User: The target is the bacterial chemotaxis protein CheW: MTPAVITGVSEPRTHIPGEGEPSQFLTFMSAREIYAIDTLCVREIIEYGQVTHVPMMPRFVRGVINLRGSVVPVIDLRARFDRGTTQQGNRTCIVILEVLQEGESQVLGIVVDSVSEVIEIDLADIKPAPVIGNRIREDFIRGMVRVRGEFLTLLQVDRVLCVSEIAGLLR

The starting antibody Fv, numbered sequentially along each chain, is: VH: QVQLQQSGAELMKPGASVKISCKATGYIDRNLWIEWVKQRPGHGLEWIGEIHIYYDVINYNEKFKGKATFTADTSSNTAYMQLSSLTSEDSAVYYCARLDQENGPFIGYWGQGTSVTVSS VL: DIKMTQSPSSMYASLGERVTITCKASQDISDYLSWFQQKPGKSPKTLIYRANNLYDGVPSRFSGSGSGQDYSLTISSLEYEDMGIYYCLQDKDYPYTFGSGTKLEIK

Computed backbone of the complex, before any changes:
């Protein structure tokens, strides 16, 4: 099977003023649940491969990869959610994200069990997370949306990535 | 009503392969996980692995990699487990189970079990 | 692998008696623990999920407690239909692992 690079929206941090930007979200699976993130912060999706362990990192950091000459930290999303560690399976991917940390662009990867699709979500349809019964920390949740009869949890990417805690290591 | 229907008992020779089915009926949504569990007499329960029928996400217990292979048929909501190179240690009752997603995920529903007997 | 140490391995108890079965995980499993009952010749049946939540249709005499590494299943007043084998399962981290089981019999 030939590995494939899955490319997301090409300009996750670039804003075109005055345009109605698509409300597009990448859906993916981790720890038996389906999540979504704004495609604007998605740089690309790559097949899970060799990740180099780096000592002295928080336990939810899987390690680093070499992405075309750049060192990119990779977060294990299961570990971030306190659900063990992601096993390499038939669909395991790394989603490469770009977010702002105190005015600086940061590039990180997250390991997920699979990537599903890019969908359009009307921002007016996003509801706040329930106060009770959340399976992950409330500050990780941007909101909930119902798509085709299923609820998806939209992630607050900057909180999930914990960029402030690992910023020195990302530089 | 959610139900899981497994294929019938199998009597097998050493070295053969067997394929067990697990059909989910009742309310079906797109987040359908099937768990596979082994029970040998006197040995309790062992988790073999899981498959997401629609997204084809498969997680194996490392102990069973190479022994068990999971597949699924999305049109019939049926999961399959193939056991290869059978030995007497593979003689067991095999259960499929389904996650409850409303309050979950956790195992909420169990199939009736499939007995596999390996004899020389 | 997270080891689940279940005790006792078997026990006898009288009708109406309060029964407690324990599971100890080799590391913190953050309440990702379920309890199952299995009667002879039958499939397991889910009793408790997420350590202390009673599954639908399960009698209220069953309850779960504990946190971290130490968990318990309690039957407040034993009935004849409660005889069988009880298992715990952690599903926090791969591979998911069961306890070895507790056989409960009535004197």
């Amino acid at each position: 099977m030939t590995p494939a690079v899955i490319t997301g929206v090409s300009e996750p941090r670039t804003h075109i003023p005055g345009e109605g930007e698509p409300s597009q979200f990448l859906t993916f699976m981790s720890a038996r649940e389906i999540y979504a993130i704004d495609t604007l912060c998605v740089r690309e999706i790559i097949e899970y491969g060799q990740v180099t362990h780096v000592p002295m990192m928080p336990r939810f950091v899987r390690g680093v990869i070499n992405l075309r000459g750049s060192v990119v930290p990779v977060i294990d999303l299961r570990a971030r959610f306190d659900r063990g560690t992601t096993q390499q399976g038939n669909r395991t991917c790394i989603v490469i994200l770009e977010v702002l940390q105190e005015g600086e662009s940061q590039v990180l990867g997250i390991v997920v069990d699979s990537v599903s699709e890019v969908i359009e979500i009307d921002l007016a349809d996003i509801k706040p997370a329930p106060v009770i019964g959340n399976r992950i920390r409330e500050d990780f949740i941007r909101g909930m949306v119902r798509v085709r009869g299923e609820f998806l949890t939209l992630l607050q990417v900057d909180r999930v990535l914990c960029v402030s805690e690992i910023a020195g290591l990302l530089r | 009503q959610v139900q899981l229907q497994q294929s019938g008992a199998e009597l097998m020779k050493p070295g053969a392969s067997v394929k067990i089915s697990c059909k989910a009926t009742g309310y079906i949504d797109r987040n359908l996980w099937i768990e596979w569990v082994k029970q040998r007499p006197g040995h309790g329960l062992e988790w073999i692995g899981e498959i997401h029928i629609y997204y084809d996400v498969i997680n194996y217990n490392e102990k069973f990699k190479g022994k068990a292979t999971f597949t699924a048929d999305t049109s019939s909501n049926t999961a399959y487990m193939q056991l290869s190179s059978l030995t007497s240690e593979d003689s067991a009752v095999y259960y499929c189970a389904r996650l409850d997603q409303e309050n979950g995920p956790f195992i909420g529903y169990w199939g009736q079990g499939t007995s596999v007997t390996v004899s020389s | 692998d997270i080891k689940m140490t279940q005790s006792p391995s078997s026990m006898y108890a009288s009708l109406g008696e309060r029964v407690t079965i324990t599971c100890k995980a080799s590391q913190d499993i953050s309440d990702y623990l379920s309890w199952f009952q299995q009667k002879p010749g039958k499939s397991p049946k889910t009793l408790i999920y997420r350590a202390n939540n009673l599954y639908d249709g399960v009698p209220s005499r069953f309850s779960g407690s504990g946190s971290g590494q130490d968990y318990s299943l309690t039957i407040s007043s034993l009935e004849y239909e409660d005889m069988g084998i009880y298992y715990c399962l952690q599903d926090k981290d791969y591979p998911y692992t069961f306890g070895s089981g507790t056989k409960l019999e009535i004197k």

Advisor: All structures and binding effects here are computed estimates, with no experiment to confirm them.

User: What does heavy N103H do?

Advisor: Heavy Asn103, in CDR-H3, only grazes CheW Arg135. The mutation is predicted to be harmless but brings no gain, so the starting design remains the parent sequence. Histidine stays just as peripheral, which may explain the tolerance, although heavy Gly104 loses its backbone hydrogen bond to that arginine.

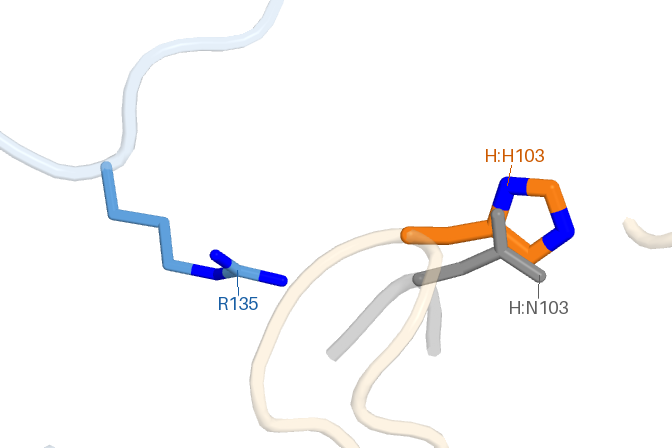
Heavy N103H is shown with CheW Arg135, with the old side chain gray, the new one orange and the target blue. These views use one predicted model apiece and draw its polar contacts as dashes; the discussion ignores those that don't recur across predictions.

User: What about heavy I58T + heavy N59E + light S30A?

Advisor: In CDR-H2, the backbone of heavy Ile58 hydrogen-bonds to CheW Asn90, while heavy Asn59 has no lasting contact. Light Ser30, in CDR-L1, hydrogen-bonds to CheW Asp82. Computed binding goes down, and the candidate is dropped. Threonine adds a hydrogen bond to CheW Asn90, but glutamate sits near the likewise negative CheW Asp113, and alanine cannot keep serine's bond. Heavy Asn31 also loses its backbone bond to CheW Glu150. Repulsion and lost bonds plausibly outweigh the gain, though no single mutation can be blamed.

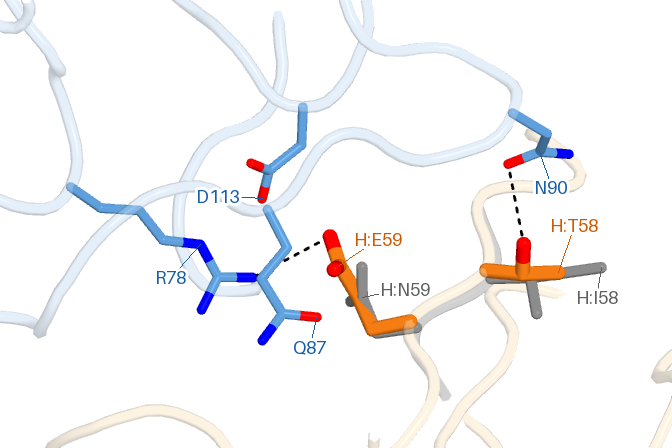
Heavy I58T + heavy N59E is shown with CheW Arg78, Gln87, Asn90 and Asp113.

User: How does heavy N103Y fare?

Advisor: This again replaces the asparagine that brushes CheW Arg135. Computed binding holds level, and the parent sequence stays. Tyrosine makes the same glancing contact, so its ring appears to add little. The bond from heavy Asn31 to CheW Glu150 disappears here too, suggesting it is dispensable.

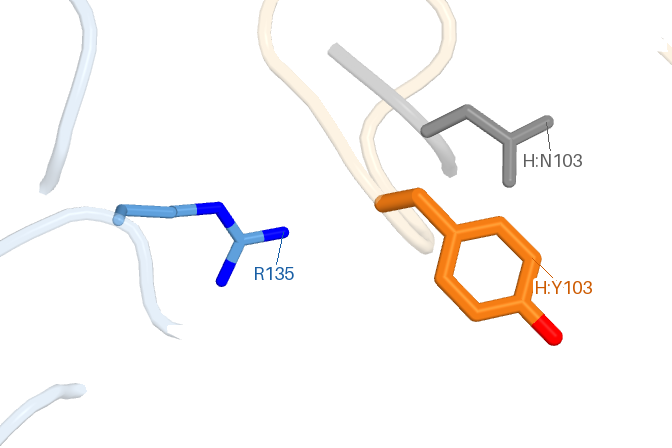
Heavy N103Y is shown beside CheW Arg135.

User: And heavy Y54H?

Advisor: Heavy Tyr54 lies in CDR-H2 without a consistent target partner. The swap is predicted to be tolerated, leaving the parent sequence unchanged. Histidine finds no partner either, probably why it matters little. Heavy Asn31 loses its hydrogen bonds to CheW Arg32 and Glu150 without evident cost.

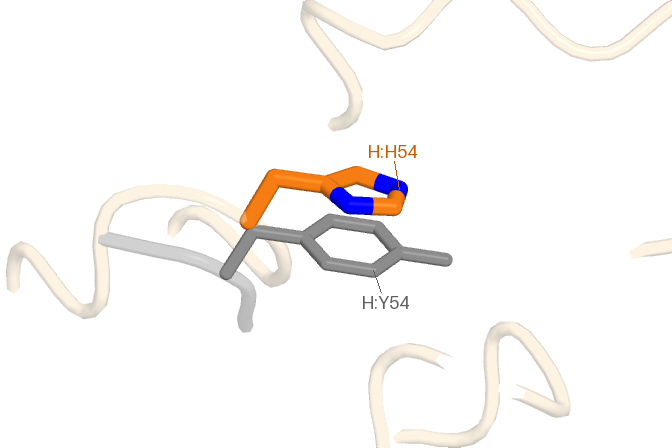
Heavy Y54H is shown with no CheW residue near enough to draw.

User: What happens with heavy W33I?

Advisor: Heavy Trp33, in CDR-H1, rests against CheW Met29 and Arg32 and hydrogen-bonds to the latter's backbone. The mutation is predicted to be harmless, though not helpful, so tryptophan stays. Isoleucine retains only the packing against the arginine. The contacts do not explain why the losses cost so little.

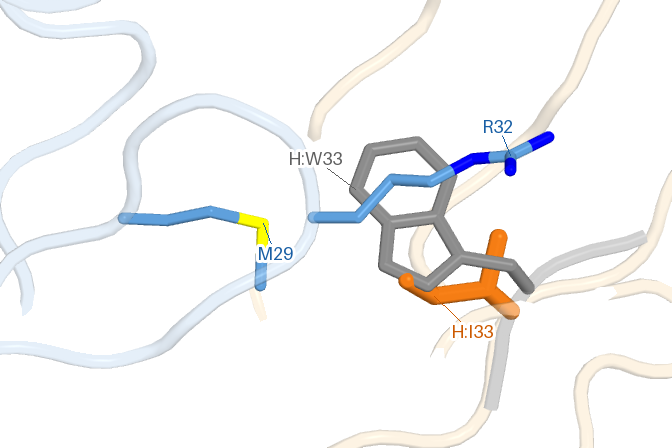
Heavy W33I is shown with CheW Met29 and Arg32.

User: What is the effect of heavy G104R?

Advisor: Heavy Gly104, in CDR-H3, makes a backbone hydrogen bond to CheW Arg135. Arginine here is predicted to weaken binding and is discarded. It lies against CheW Gly133, Asn134 and Arg135 and bonds to that glycine's backbone, while light Tyr32 gains contact with CheW Arg135. However, both the new arginine and light Arg50 now put positive charge near CheW Arg135. Repulsion, perhaps with the loss of glycine's flexibility, likely outweighs the added contact.

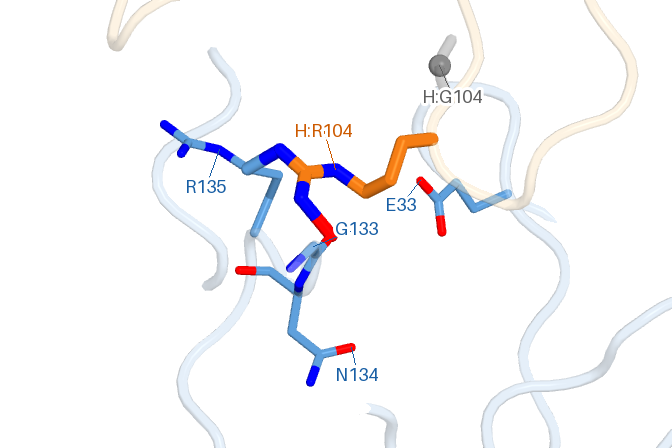
Heavy G104R is shown with CheW Glu33, Gly133, Asn134 and Arg135.

User: What about light Y94F?

Advisor: Light Tyr94, in CDR-L3, leans on CheW Arg78 and Gln87 and hydrogen-bonds to the arginine. The mutation is predicted to boost binding, and this candidate becomes the parent sequence. Phenylalanine keeps the packing without the hydrogen bond, and heavy Asn31 again loses its bond to CheW Glu150. Perhaps the hydroxyl costs more to strip of water than its bond repays, but the contacts alone do not explain the gain.

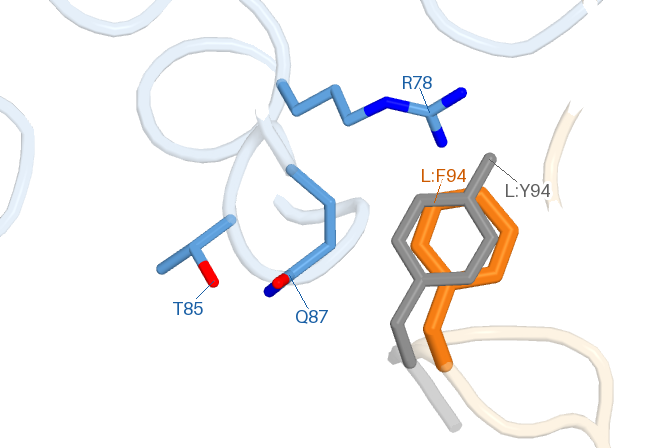
Light Y94F is shown with CheW Arg78, Thr85 and Gln87.

User: How does heavy N103F + light D31Q + light D93A compare?

Advisor: Heavy Asn103 skims CheW Arg135, and light Asp31, in CDR-L1, has no stable contact. Light Asp93, in CDR-L3, sits against CheW Gly84 and hydrogen-bonds to the backbone of CheW Thr85. The combination is predicted to be tolerated without benefit and is not kept. Phenylalanine and glutamine engage no more than their predecessors, and alanine only brushes the glycine. The lost hydrogen bond seems expendable, unless the other mutations compensate.

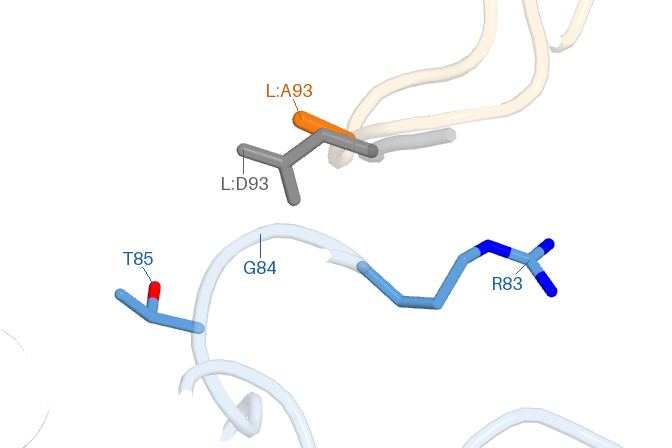
Light D93A is shown with CheW Arg83, Gly84 and Thr85.

User: What does heavy W33L + heavy L99M + heavy E102S do?

Advisor: Heavy Trp33 contacts CheW Met29 and Arg32. In CDR-H3, heavy Leu99 also presses against that arginine, and heavy Glu102 grazes CheW Arg135. Together the mutations are predicted to diminish binding, so the parent sequence stands. The new leucine and methionine both touch CheW Arg32, but tryptophan's hydrogen bond and its contact with CheW Met29 vanish, and serine has no partner. Heavy Asn31 and Gly104 lose hydrogen bonds to CheW Arg32 and Arg135, respectively, while heavy Tyr55 gains one to CheW Ser114. Since isoleucine alone is tolerated at heavy position 33, accumulated losses may be responsible.

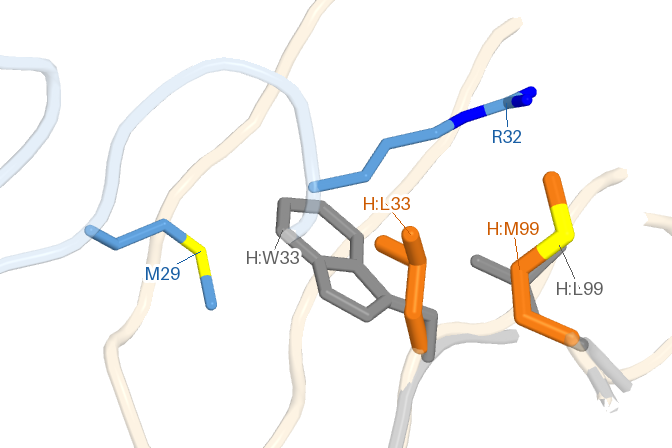
Heavy W33L + heavy L99M is shown with CheW Met29 and Arg32.

User: And heavy N103Y on the current parent sequence?

Advisor: Heavy Asn103 still makes only faint contact with CheW Arg135. Computed binding is essentially unchanged, and asparagine stays. Tyrosine now settles against CheW Ile132, but this hydrophobic contact is apparently too peripheral to matter.

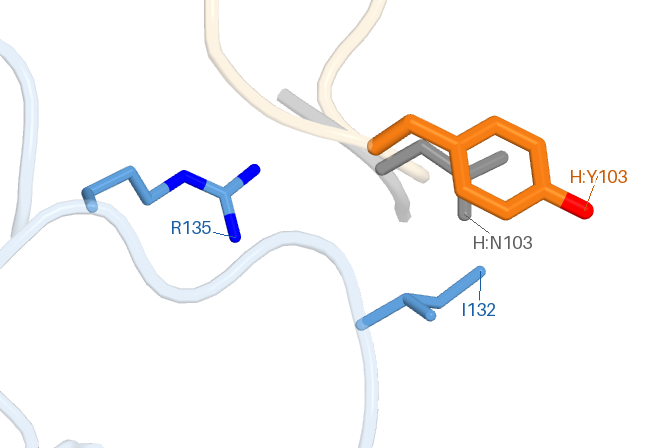
Heavy N103Y is shown with CheW Ile132 and Arg135.

User: What happens with heavy H52N + heavy L99I + light D93A?

Advisor: Heavy His52, in CDR-H2, lies against CheW Met29, heavy Leu99 against CheW Arg32, and light Asp93 engages CheW Gly84 and Thr85. This set is predicted to strengthen binding and joins light Y94F in the parent sequence. Asparagine and alanine only skim CheW Met29 and Gly84, respectively, while isoleucine keeps leucine's contact. Heavy Gln101 gains a hydrogen bond to the backbone of CheW Arg32, and heavy Gly104 loses its bond to CheW Arg135. CDR-H3 may fit better as a result, but no mutation can be credited individually.

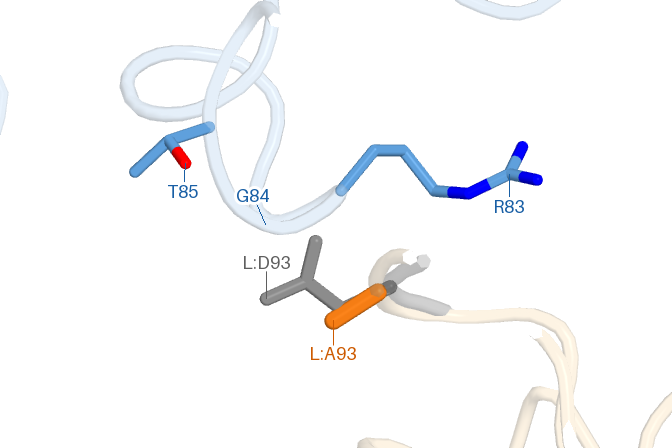
Light D93A is shown beside CheW Arg83, Gly84 and Thr85.

User: How does heavy Y27D fare?

Advisor: Heavy Tyr27, in CDR-H1, lightly touches CheW Arg146 and Gly149. Computed binding hardly moves, so the parent sequence is retained. Aspartate makes no persistent contact, suggesting this position contributes little, and heavy Gly104 regains its bond to CheW Arg135.

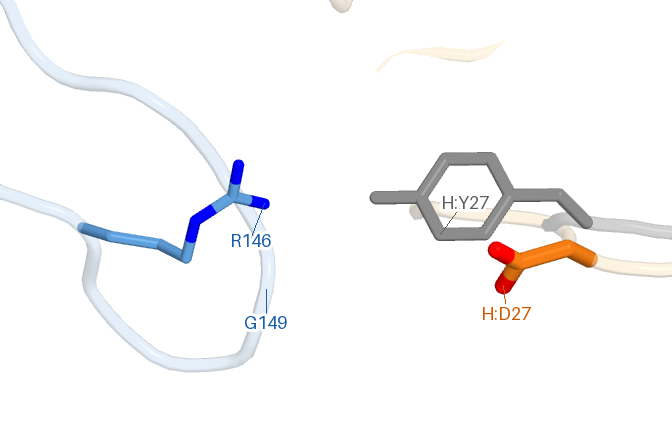
Heavy Y27D is shown with CheW Arg146 and Gly149.

User: What about light F94Q?

Advisor: Light Phe94 rests against CheW Arg78 and Gln87. Glutamine is predicted to be tolerated but no better, so phenylalanine stays. The new side chain only grazes both partners. Elsewhere, heavy Ile58 gains packing and a backbone hydrogen bond with CheW Asn90, while light Asp28 nears the like-charged CheW Asp82. These shifts may balance out, and a ring seems optional here.

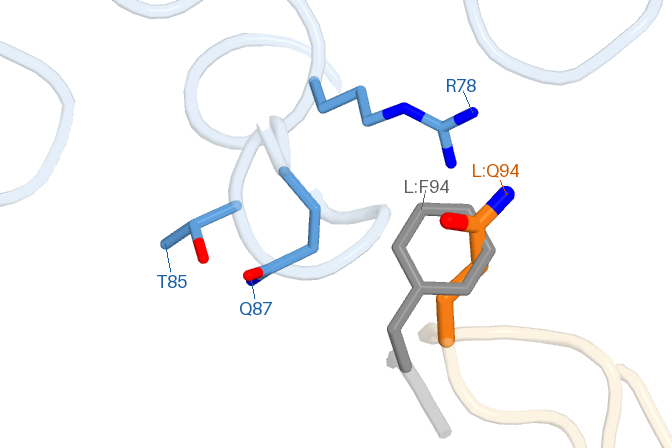
Light F94Q is shown with CheW Arg78, Thr85 and Gln87.

User: What does heavy E35Q + heavy E50L + heavy I99R do?

Advisor: Heavy Glu35 in CDR-H1 and heavy Glu50 in CDR-H2 form salt bridges with CheW Arg32, which heavy Ile99 flanks. The combination is predicted to be severely damaging and is rejected. The complex cannot be modeled reliably, so its contacts are unknown. Removing the acids and adding a positive charge probably makes the pocket inhospitable to the target's arginine.

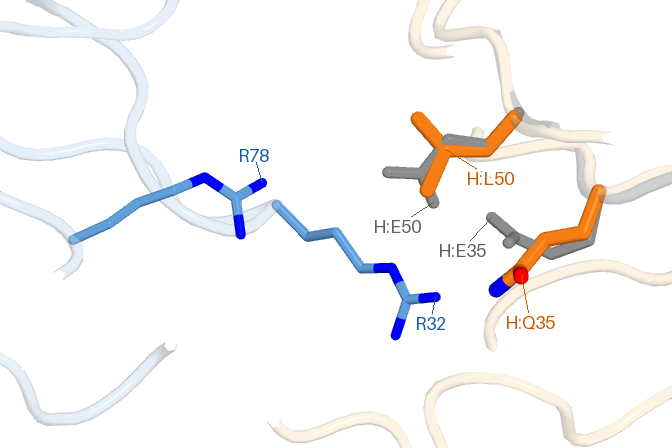
Heavy E50L + heavy E35Q is overlaid on the parent sequence's pose, with CheW Arg32 and Arg78.

User: How does heavy I99L + light D91A + light Y96K compare?

Advisor: Heavy Ile99 and, in CDR-L3, light Tyr96 both flank CheW Arg32. Light Asp91 forms a salt bridge with it and a backbone hydrogen bond to CheW Arg83. Computed binding goes down sharply, and the parent sequence stays. No dependable arrangement emerges from which to read contacts. Leucine already occupies heavy position 99 in the starting design, so the likelier cause is losing an acid and trading an aromatic wall for a positive lysine beside CheW Arg32.

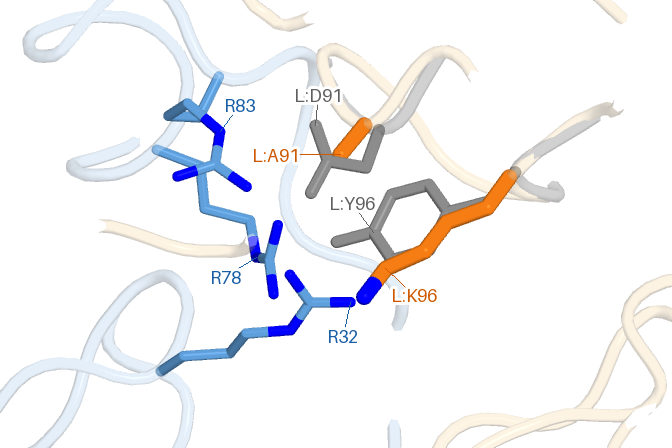
Light Y96K + light D91A is overlaid on the parent sequence's pose, with CheW Arg32, Arg78 and Arg83.

User: Which candidate is best overall?

Advisor: It carries heavy H52N + heavy L99I + light D93A + light Y94F, which together are predicted to strengthen binding greatly over the start.

Its sequence is: VH: QVQLQQSGAELMKPGASVKISCKATGYIDRNLWIEWVKQRPGHGLEWIGEINIYYDVINYNEKFKGKATFTADTSSNTAYMQLSSLTSEDSAVYYCARIDQENGPFIGYWGQGTSVTVSS VL: DIKMTQSPSSMYASLGERVTITCKASQDISDYLSWFQQKPGKSPKTLIYRANNLYDGVPSRFSGSGSGQDYSLTISSLEYEDMGIYYCLQDKAFPYTFGSGTKLEIK

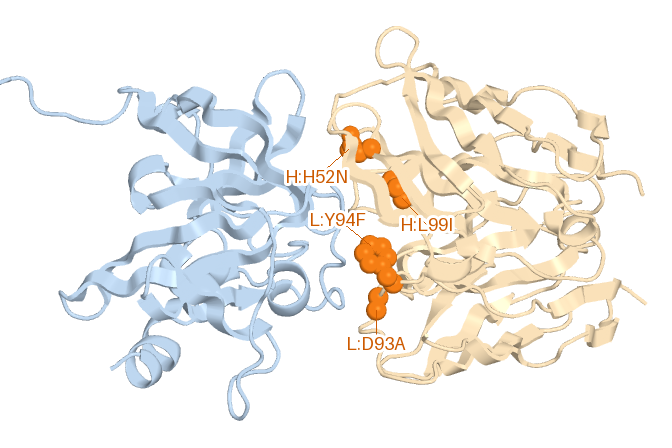
The whole final complex shows CheW in pale blue and the antibody in pale orange, with side chains that differ from the start as orange spheres.

User: What does this target want from a binder?

Advisor: Above all, the predictions favor an acidic pocket around CheW Arg32. Heavy Glu35, heavy Glu50 and light Asp91 supply the charge, while heavy Trp33, Ile99 and Pro105 and light Tyr96 provide aromatic or aliphatic walls. Heavy Asn31, Trp33 and Gln101 hydrogen-bond to that arginine's backbone, though isoleucine can stand in for the tryptophan.

Around the pocket, the best model pairs opposite charges: heavy Arg30 with CheW Glu117 and Glu150, heavy Asp56 with CheW Arg91, and light Lys92 with CheW Asp82, which also bonds to light Ser30. Heavy Tyr55 covers CheW Met29 and Ile34, and light Tyr32 meets CheW Arg83. At light position 94, phenylalanine is favored over tyrosine, with glutamine tolerated. Heavy positions 27, 54 and 103 appear indifferent to the replacements tried.

The predictions disfavor combinations that strip acids from the pocket while adding positive charge, as well as arginine at heavy position 104 and, less certainly, an acid near CheW Asp113. Extra contacts alone do not reliably raise computed binding, especially when they bring like charges together.